Nanobody design against competence protein ComFB

The target was competence protein ComFB from Eubacteriales: MSIKVKNVVEDIVMEVFNEVHPDLDCCTCEQCCSDIVAYALNQMRPKYVSTEKGALFSKTTAAFDSSYKMEVIKVIAEGARVVKENPRH

The starting binder was a nanobody (VHH): QVQLQESGGGLVQPGGSLRLSCAASGRTISDDFVSWFRQAPGKEREFVAVARFSGRLRFYADSVQGRFTVSRDDAKNTVYLQMNSLKPEDTAVYYCAIDRRPRPGPGFDYWGQGTQVTVSA

The two are predicted to dock like this:
């Protein structure tokens, strides 16, 4: 039996992170970027879907919702600050 | 404690420009998220712009992208919203807000009292 679900917030946060990453004041190594994304994901409510259509709908809705995108940007930027103050390397 | 006061609103013709100011007291704006919101009569408060001035992070609502710019004067502890190519749809009370410890959601820790912007012929 293969149960497949996906938290679409992971894709949304990753897309927003890639968009705003050049404007963040933080280390650009893979570990620091991963720590930032992990921080942001832990601040967000998950949104699980089980179909490709559901995933596409959720991501498209988020892309056109400026208030939601602002919220994602805020947690990503806070993650960048936290990681900068507590680097793993 | 922290207080925000907006100013610079007024009556302007379509196509005109205004610069709003948000003066902060009780706290130096350094690593905060500073946002502008607006509310037209009978409508919900709408996101306009957000910035974090410790870096280059700026984000604008689609309806104002390319027309509005957020900036800061470090010496005066003041944030500005430059509004160009104003339209009647931009008519609203404009608020600035600060978030010290951002969390998911539309909430901000501190809000100003608002300044009226009216765009009409």
């Amino acid at each position: 039996m293969s149960i497949k679900v996906k938290n679409v917030v992971e894709d949304i946060v990753m897309e927003v992170f890639n968009e705003v990453h050049p404007d963040l004041d933080c280390c650009t190594c893979e570990q620091c970027c991963s720590d930032i994304v992990a921080y942001a994901l832990n601040q967000m409510r998950p949104k699980y879907v089980s179909t490709e259509k559901g995933a596409l709908f959720s991501k498209t809705t988020a892309a056109f919702d400026s208030s939601y995108k602002m919220e994602v940007i805020k947690v990503i930027a806070e993650g960048a600050r936290v990681v900068k103050e507590n680097p793993r390397h | 404690q922290v207080q925000l006061q907006e100013s610079g609103g007024g009556l302007v013709q379509p196509g005109g420009s205004l610069r709003l100011s948000c003066a902060a007291s009780g706290r130096t704006i350094s690593d905060d998220f500073v946002s502008w919101f607006r509310q037209a009569p009978g409508k919900e408060r709408e996101f306009v712009a957000v910035a974090r001035f410790s870096g280059r992070l700026r984000f604008y609502a689609d309806s104002v992208q390319g027309r509005f710019t957020v900036s800061r004067d470090d010496a005066k502890n003041t944030v500005y919203l430059q509004m160009n190519s104003l339209k009647p749809e931009d008519t609203a009370v404009y608020y600035c807000a600060i978030d010290r410890r951002p969390r998911p959601g539309p909430g901000f820790d501190y809000w100003g009292q608002g300044t009226q912007v009216t765009v009409s012929a």

Residues are numbered sequentially along each chain, without an antibody numbering scheme. All structures and binding effects described here were computed, and none was measured.

The site was a mostly helical surface, where target Val20, Met70, Ile73 and Ala77 offered nonpolar contact among the charged Asp23, Lys74, Glu78 and Arg81. The binder's CDR2 reached from target Met70 across to Asp23, CDR1 touched Lys74 and Ala77, and CDR3 gathered around Lys74. Each variant was made from the template, meaning the best design up to that point.

Variant 1. G105D/G107Y/F108G changed CDR3, where the backbones of Gly105 and Gly107 had hydrogen-bonded to target Glu71 and Lys74 respectively, and Phe108 had rested against Met70 and Lys74. Predicted binding was far worse than the template's. No reliable pose emerged. Removing the aromatic ring or replacing the flexible glycines could have unsettled the loop, but the effects could not be separated.

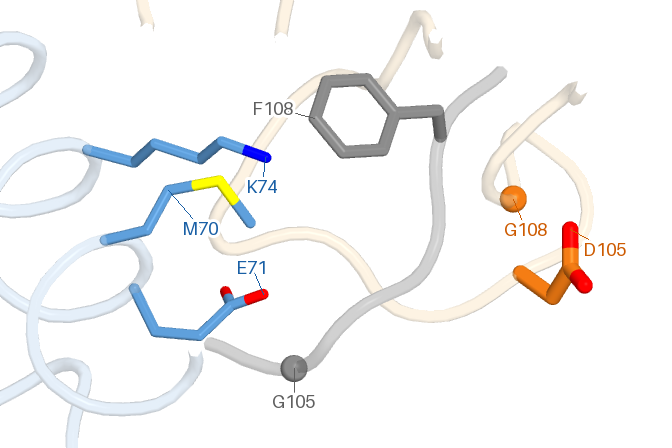
F108G and G105D are shown with old side chains in gray, new ones in orange, and target Met70, Glu71 and Lys74 in blue. In every panel, a dashed line is a polar contact in that particular model; the text follows the consensus of the predictions, so the two can differ.

Variant 2. R56G removed a CDR2 side chain that had formed a salt bridge with target Asp23 and a hydrogen bond to the backbone of Pro22. The modelled grip on the target loosened sharply, and the binder could not be placed with confidence. This version of CDR2 probably relied on the arginine as an anchor.

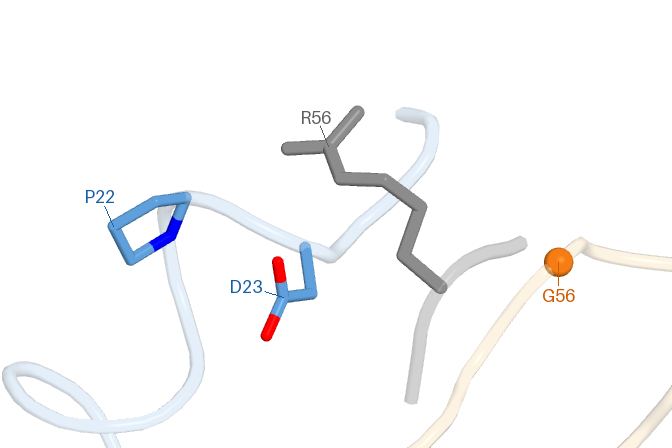
R56G is shown beside target Pro22 and Asp23.

Variant 3. G55V added a branched side chain at a CDR2 position that had made no steady target contact. When it was introduced into the template, predicted binding declined steeply. There was no dependable pose to inspect, though the loop, with its existing neighbors, may have been unable to accommodate valine.

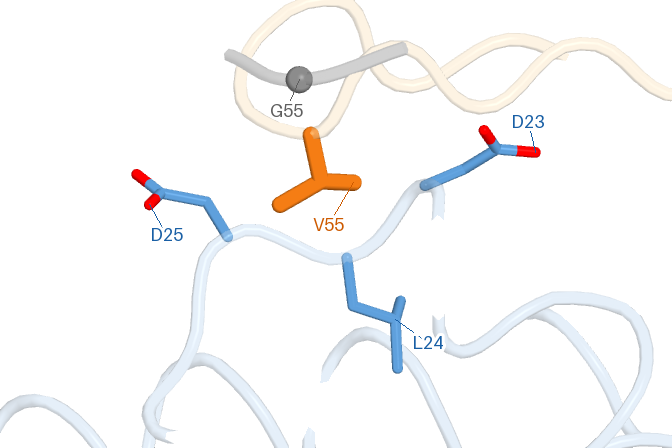
G55V is laid onto the earlier design's pose, near target Asp23, Leu24 and Asp25.

Variant 4. L57I reshaped a CDR2 side chain that had lain against target Val20 and Ile73. It made for a much worse predicted binder, with no convincing placement. Isoleucine branches closer to the backbone than leucine, which may have fitted poorly in the loop as it then stood.

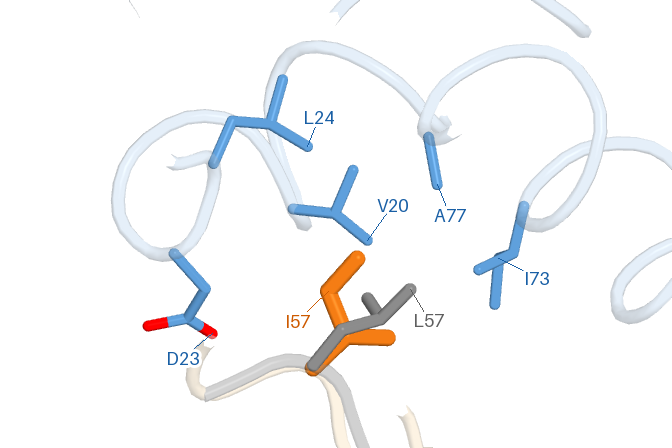
L57I is shown among target Val20, Asp23, Leu24, Ile73 and Ala77.

Variant 5. F33Y added a hydroxyl to the CDR1 ring that had contacted target Lys74 and Ala77. Computed affinity fell far below the template's, and the new contacts were uncertain. A longer, more polar side chain may have lacked room or a hydrogen-bonding partner.

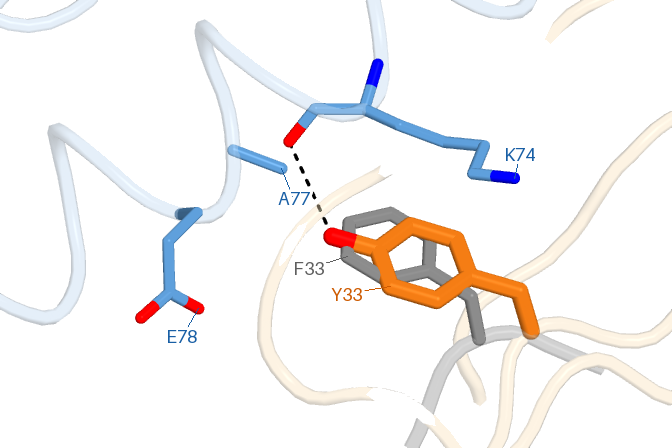
F33Y is shown with target Lys74, Ala77 and Glu78.

Variant 6. V50P replaced a valine at the start of CDR2 that had touched target Met70. The verdict was a loss of predicted binding, with no trustworthy pose. Proline lacks a backbone amide hydrogen and may have distorted the strand supporting the loop.

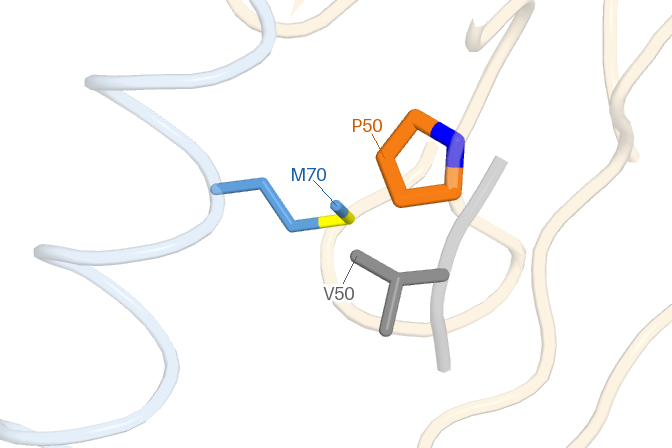
V50P is shown next to target Met70.

Variant 7. F59W/R103F/F108I altered CDR2 and CDR3. Binder Phe59 had covered target Ser66, Lys69, Met70 and Ile73, Arg103 had only grazed Lys74 and Val75, and Phe108 had met Met70 and Lys74. Compared with the template, still the starting design, the variant was predicted to bind far worse. Its pose was unresolved. Crowding by tryptophan or loss of the ring at position 108 was plausible, but no single mutation could be blamed.

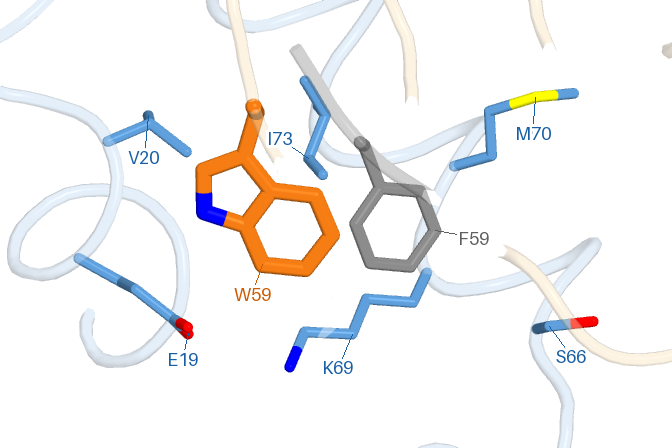
F59W is shown with target Glu19, Val20, Ser66, Lys69, Met70 and Ile73.

Variant 8. R52M/G55V/L57I changed CDR2. Binder Arg52 had touched target Ala77, hydrogen-bonded to its backbone and paired with Glu78, while lying close to the like charge of Arg81. Binder Gly55 had lacked a steady contact, and Leu57 had met target Val20 and Ile73. The predicted grip tightened greatly, and this variant became the template. Met52 lay against target Ala77 and Arg81, Val55 met Ala80 and Arg81 and made a backbone-to-backbone hydrogen bond with Asp25, and Ile57 nestled among Val20, Leu24, Ile76 and Ala77. Elsewhere in the binder, the Ser54 backbone bonded to target Lys84, Arg56 reached Asp25 and Phe33 reached Ile73, while Phe59 left Met70. Since G55V and L57I had each been harmful alone, their effects depended on context. Relieving the repulsion with target Arg81 may have let CDR2 settle where both branched residues fitted, although R52M was never tried by itself.

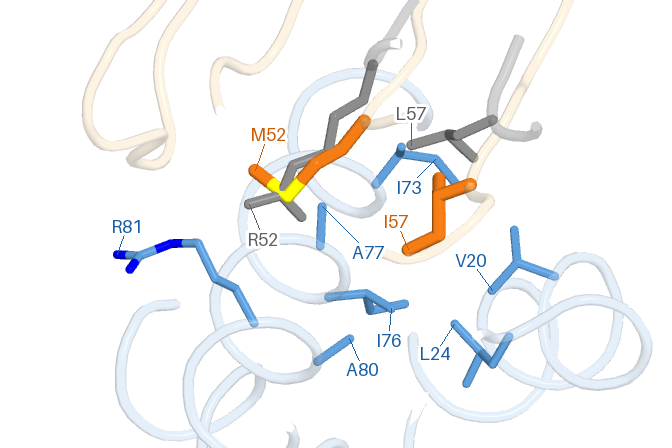
L57I and R52M are shown with target Val20, Leu24, Ile73, Ile76, Ala77, Ala80 and Arg81.

Variant 9. F33L put a smaller aliphatic residue in place of the CDR1 ring, which by then touched target Ile73, Lys74 and Ala77. With this mutation, modelled binding improved, and the variant became the template. Leu33 kept only the contact with target Lys74. However, binder Val50 gained target Ile73, framework Phe37 gained Met70, and the Asp31 backbone bonded to Arg81. The smaller side chain probably let its neighbors approach the helix more closely.

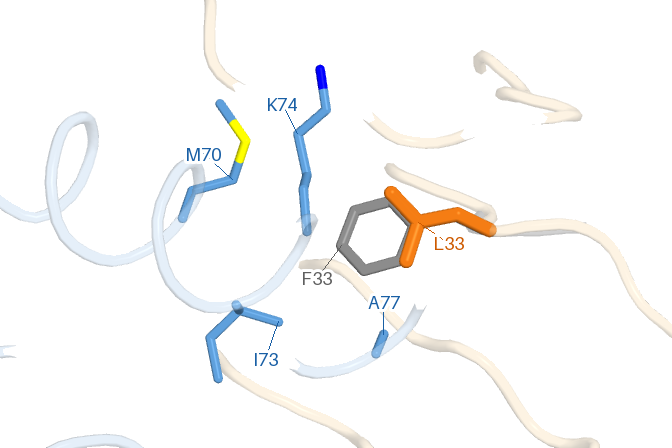
F33L is shown with target Met70, Ile73, Lys74 and Ala77.

Variant 10. M52R/V55T/R100E changed binder residues that had all contacted target Arg81, with Arg100 of CDR3 doing so through its backbone. Met52 had also touched target Ala77, and Val55 had engaged Asp25 and Ala80. The combination made for a far worse binder in the prediction, and no pose was secure. Renewed repulsion between binder Arg52 and target Arg81 would be consistent with variant 8, but the polar threonine or the charge reversal could also have contributed.

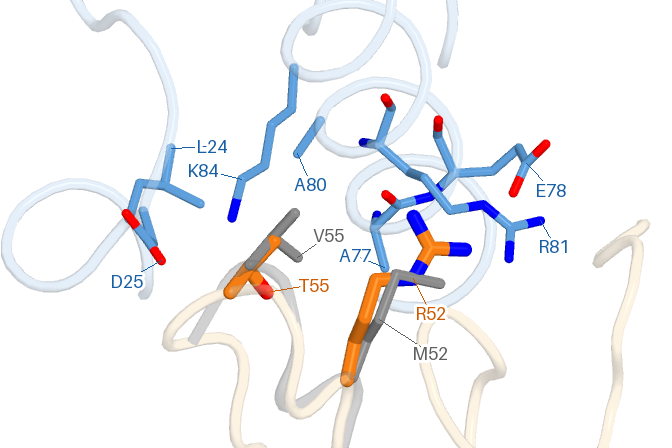
V55T and M52R are laid onto the earlier design's pose, near target Asp25, Ala77, Glu78, Ala80 and Arg81.

Variant 11. G107E added an acidic side chain where the CDR3 backbone had hydrogen-bonded to target Lys74. Expected affinity stayed about the same, and the template was kept. Glu107 preserved the backbone bond without forming a salt bridge, suggesting that its side chain contributed little.

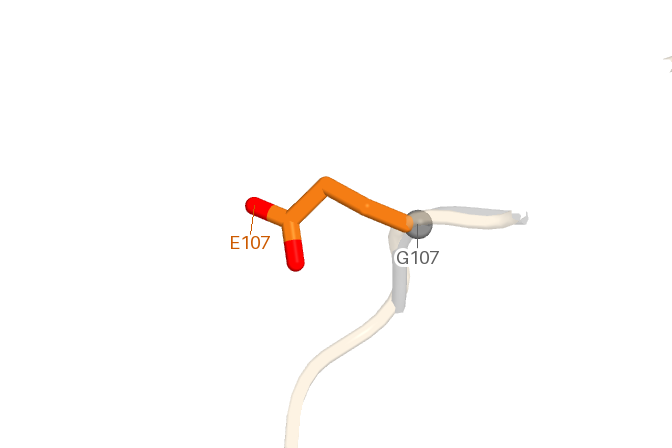
G107E is shown with no target residue close enough to draw.

Variant 12. R56G removed the CDR2 arginine, which in this template rested against target Asp25. The computed verdict was neutral, and the mutation was not carried forward. Gly56 merely brushed target Asp23, Leu24 and Asp25. Unlike in variant 2, there was no salt bridge to lose, and the remodelled loop was probably held by binder Met52, Val55 and Ile57.

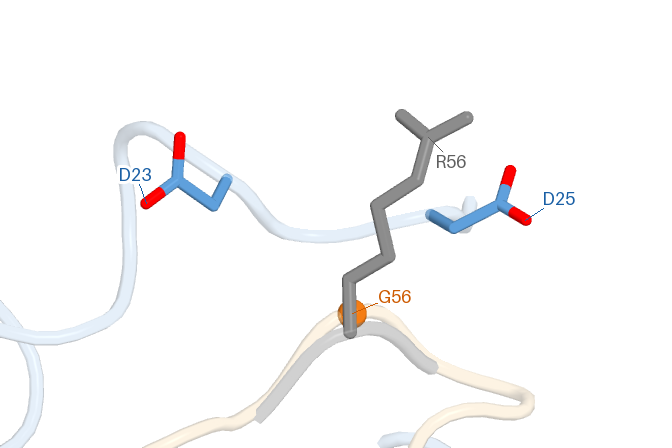
R56G is shown beside target Asp23 and Asp25.

Variant 13. V34T placed a polar residue of similar shape at a CDR1 position without steady target contact. Predicted binding was roughly equivalent to that of the template, which stayed unchanged. Thr34 also made no lasting contact, which likely explained the indifference.

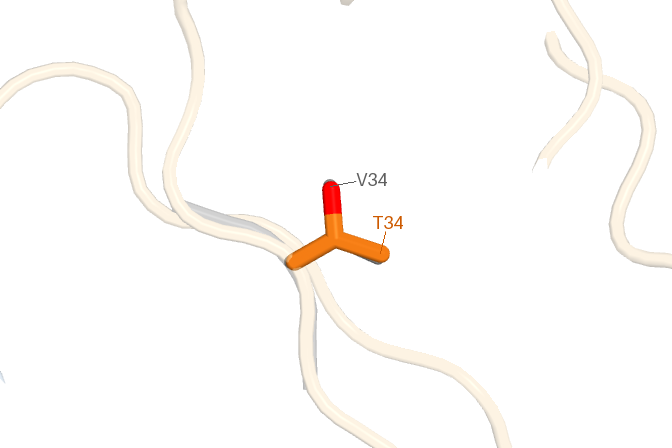
V34T is shown with no target residue near enough to include.

Variant 14. F59L shrank the CDR2 side chain that had leaned on target Lys69 and Ile73. The modelled grip loosened. Leu59 kept those partners and added target Glu19, but framework Phe47 of the binder lost Ser66. The broad ring may have filled this edge of the interface better and helped to seat the framework.

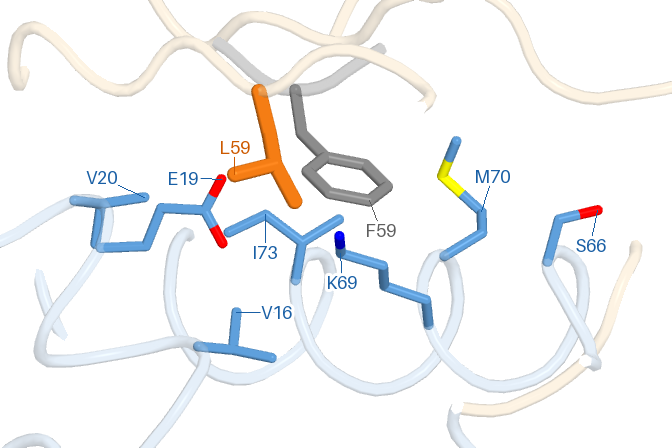
F59L is shown with target Glu19, Val20, Ser66, Lys69, Met70 and Ile73.

Variant 15. P102D replaced the CDR3 proline that had sat against target Lys74 and Glu78. When it entered the template, predicted binding declined severely, leaving no credible pose. Aspartate may have been repelled by target Glu78, and the loop may also have missed the rigidity of proline.

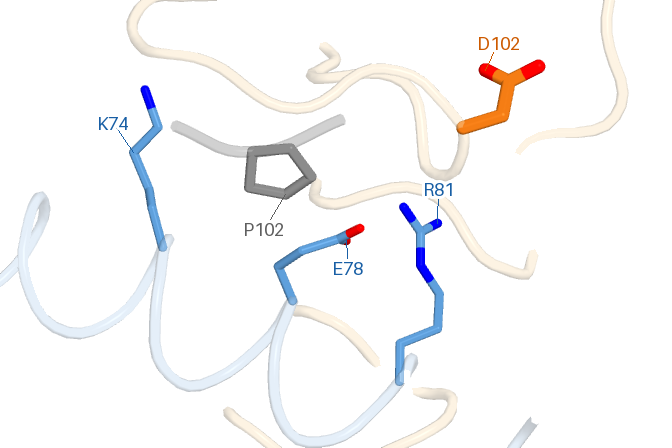
P102D is laid onto the earlier design's pose, near target Lys74, Glu78 and Arg81.

Variant 16. P102F exchanged the same proline, in contact with target Lys74 and Glu78, for a large aromatic residue. This made for a worse predicted binder. Phe102 touched target Glu78 and Arg81, while binder Arg100 lost its backbone bond to Arg81, Pro104 left Val75 and Phe108 left Lys74. Together with variant 15, these scattered losses suggested that proline held CDR3 in a shape suited to the helix.

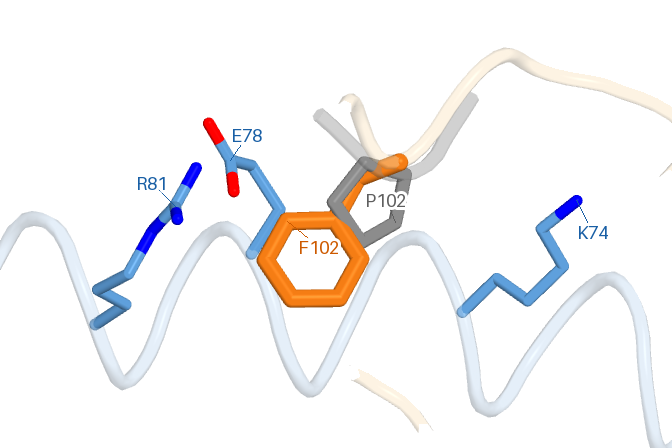
P102F is shown with target Lys74, Glu78 and Arg81.

The best design overall was variant 9, carrying F33L/R52M/G55V/L57I. It was predicted to bind far better than the starting nanobody, with moderate confidence in the modelled interface.

Its sequence was: QVQLQESGGGLVQPGGSLRLSCAASGRTISDDLVSWFRQAPGKEREFVAVAMFSVRIRFYADSVQGRFTVSRDDAKNTVYLQMNSLKPEDTAVYYCAIDRRPRPGPGFDYWGQGTQVTVSA

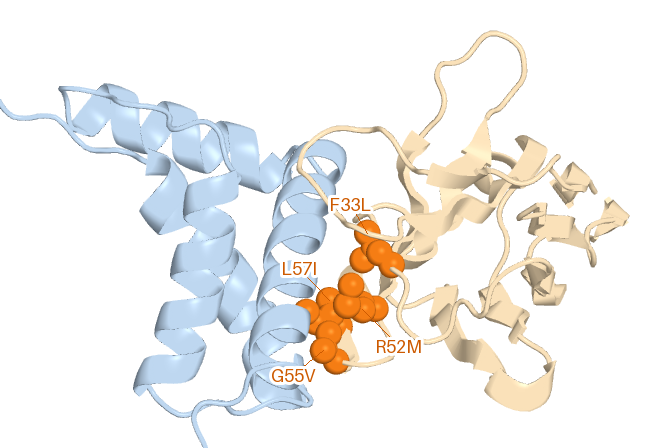
The whole final complex is shown with the target in pale blue, the binder in pale orange, and side chains that differ from the start as orange spheres.

The predictions favored a binder that laid nonpolar side chains along the target helix from Met70 to Arg81 and into the neighboring patch of Val20, Leu24 and Ile76. In CDR2 this meant Met52, Val55 and Ile57 as a set, since the latter two mutations were each harmful alone. They also favored leucine over an aromatic ring at binder position 33, valine over proline at 50, and phenylalanine over leucine at 59. In CDR3, the preferred design kept Pro102 and surrounded target Lys74 with a salt bridge from Asp99, backbone hydrogen bonds and the ring of Phe108, although Asp99 was never varied and Phe108 never varied alone.

On the best design, binder positions 34, 56 and 107 tolerated the substitutions tried, with no predicted gain. The predictions argued against an acidic or bulky replacement for binder Pro102, against removing Arg56 while it still paired with target Asp23 and, more tentatively, against a positive charge at binder position 52 beside target Arg81.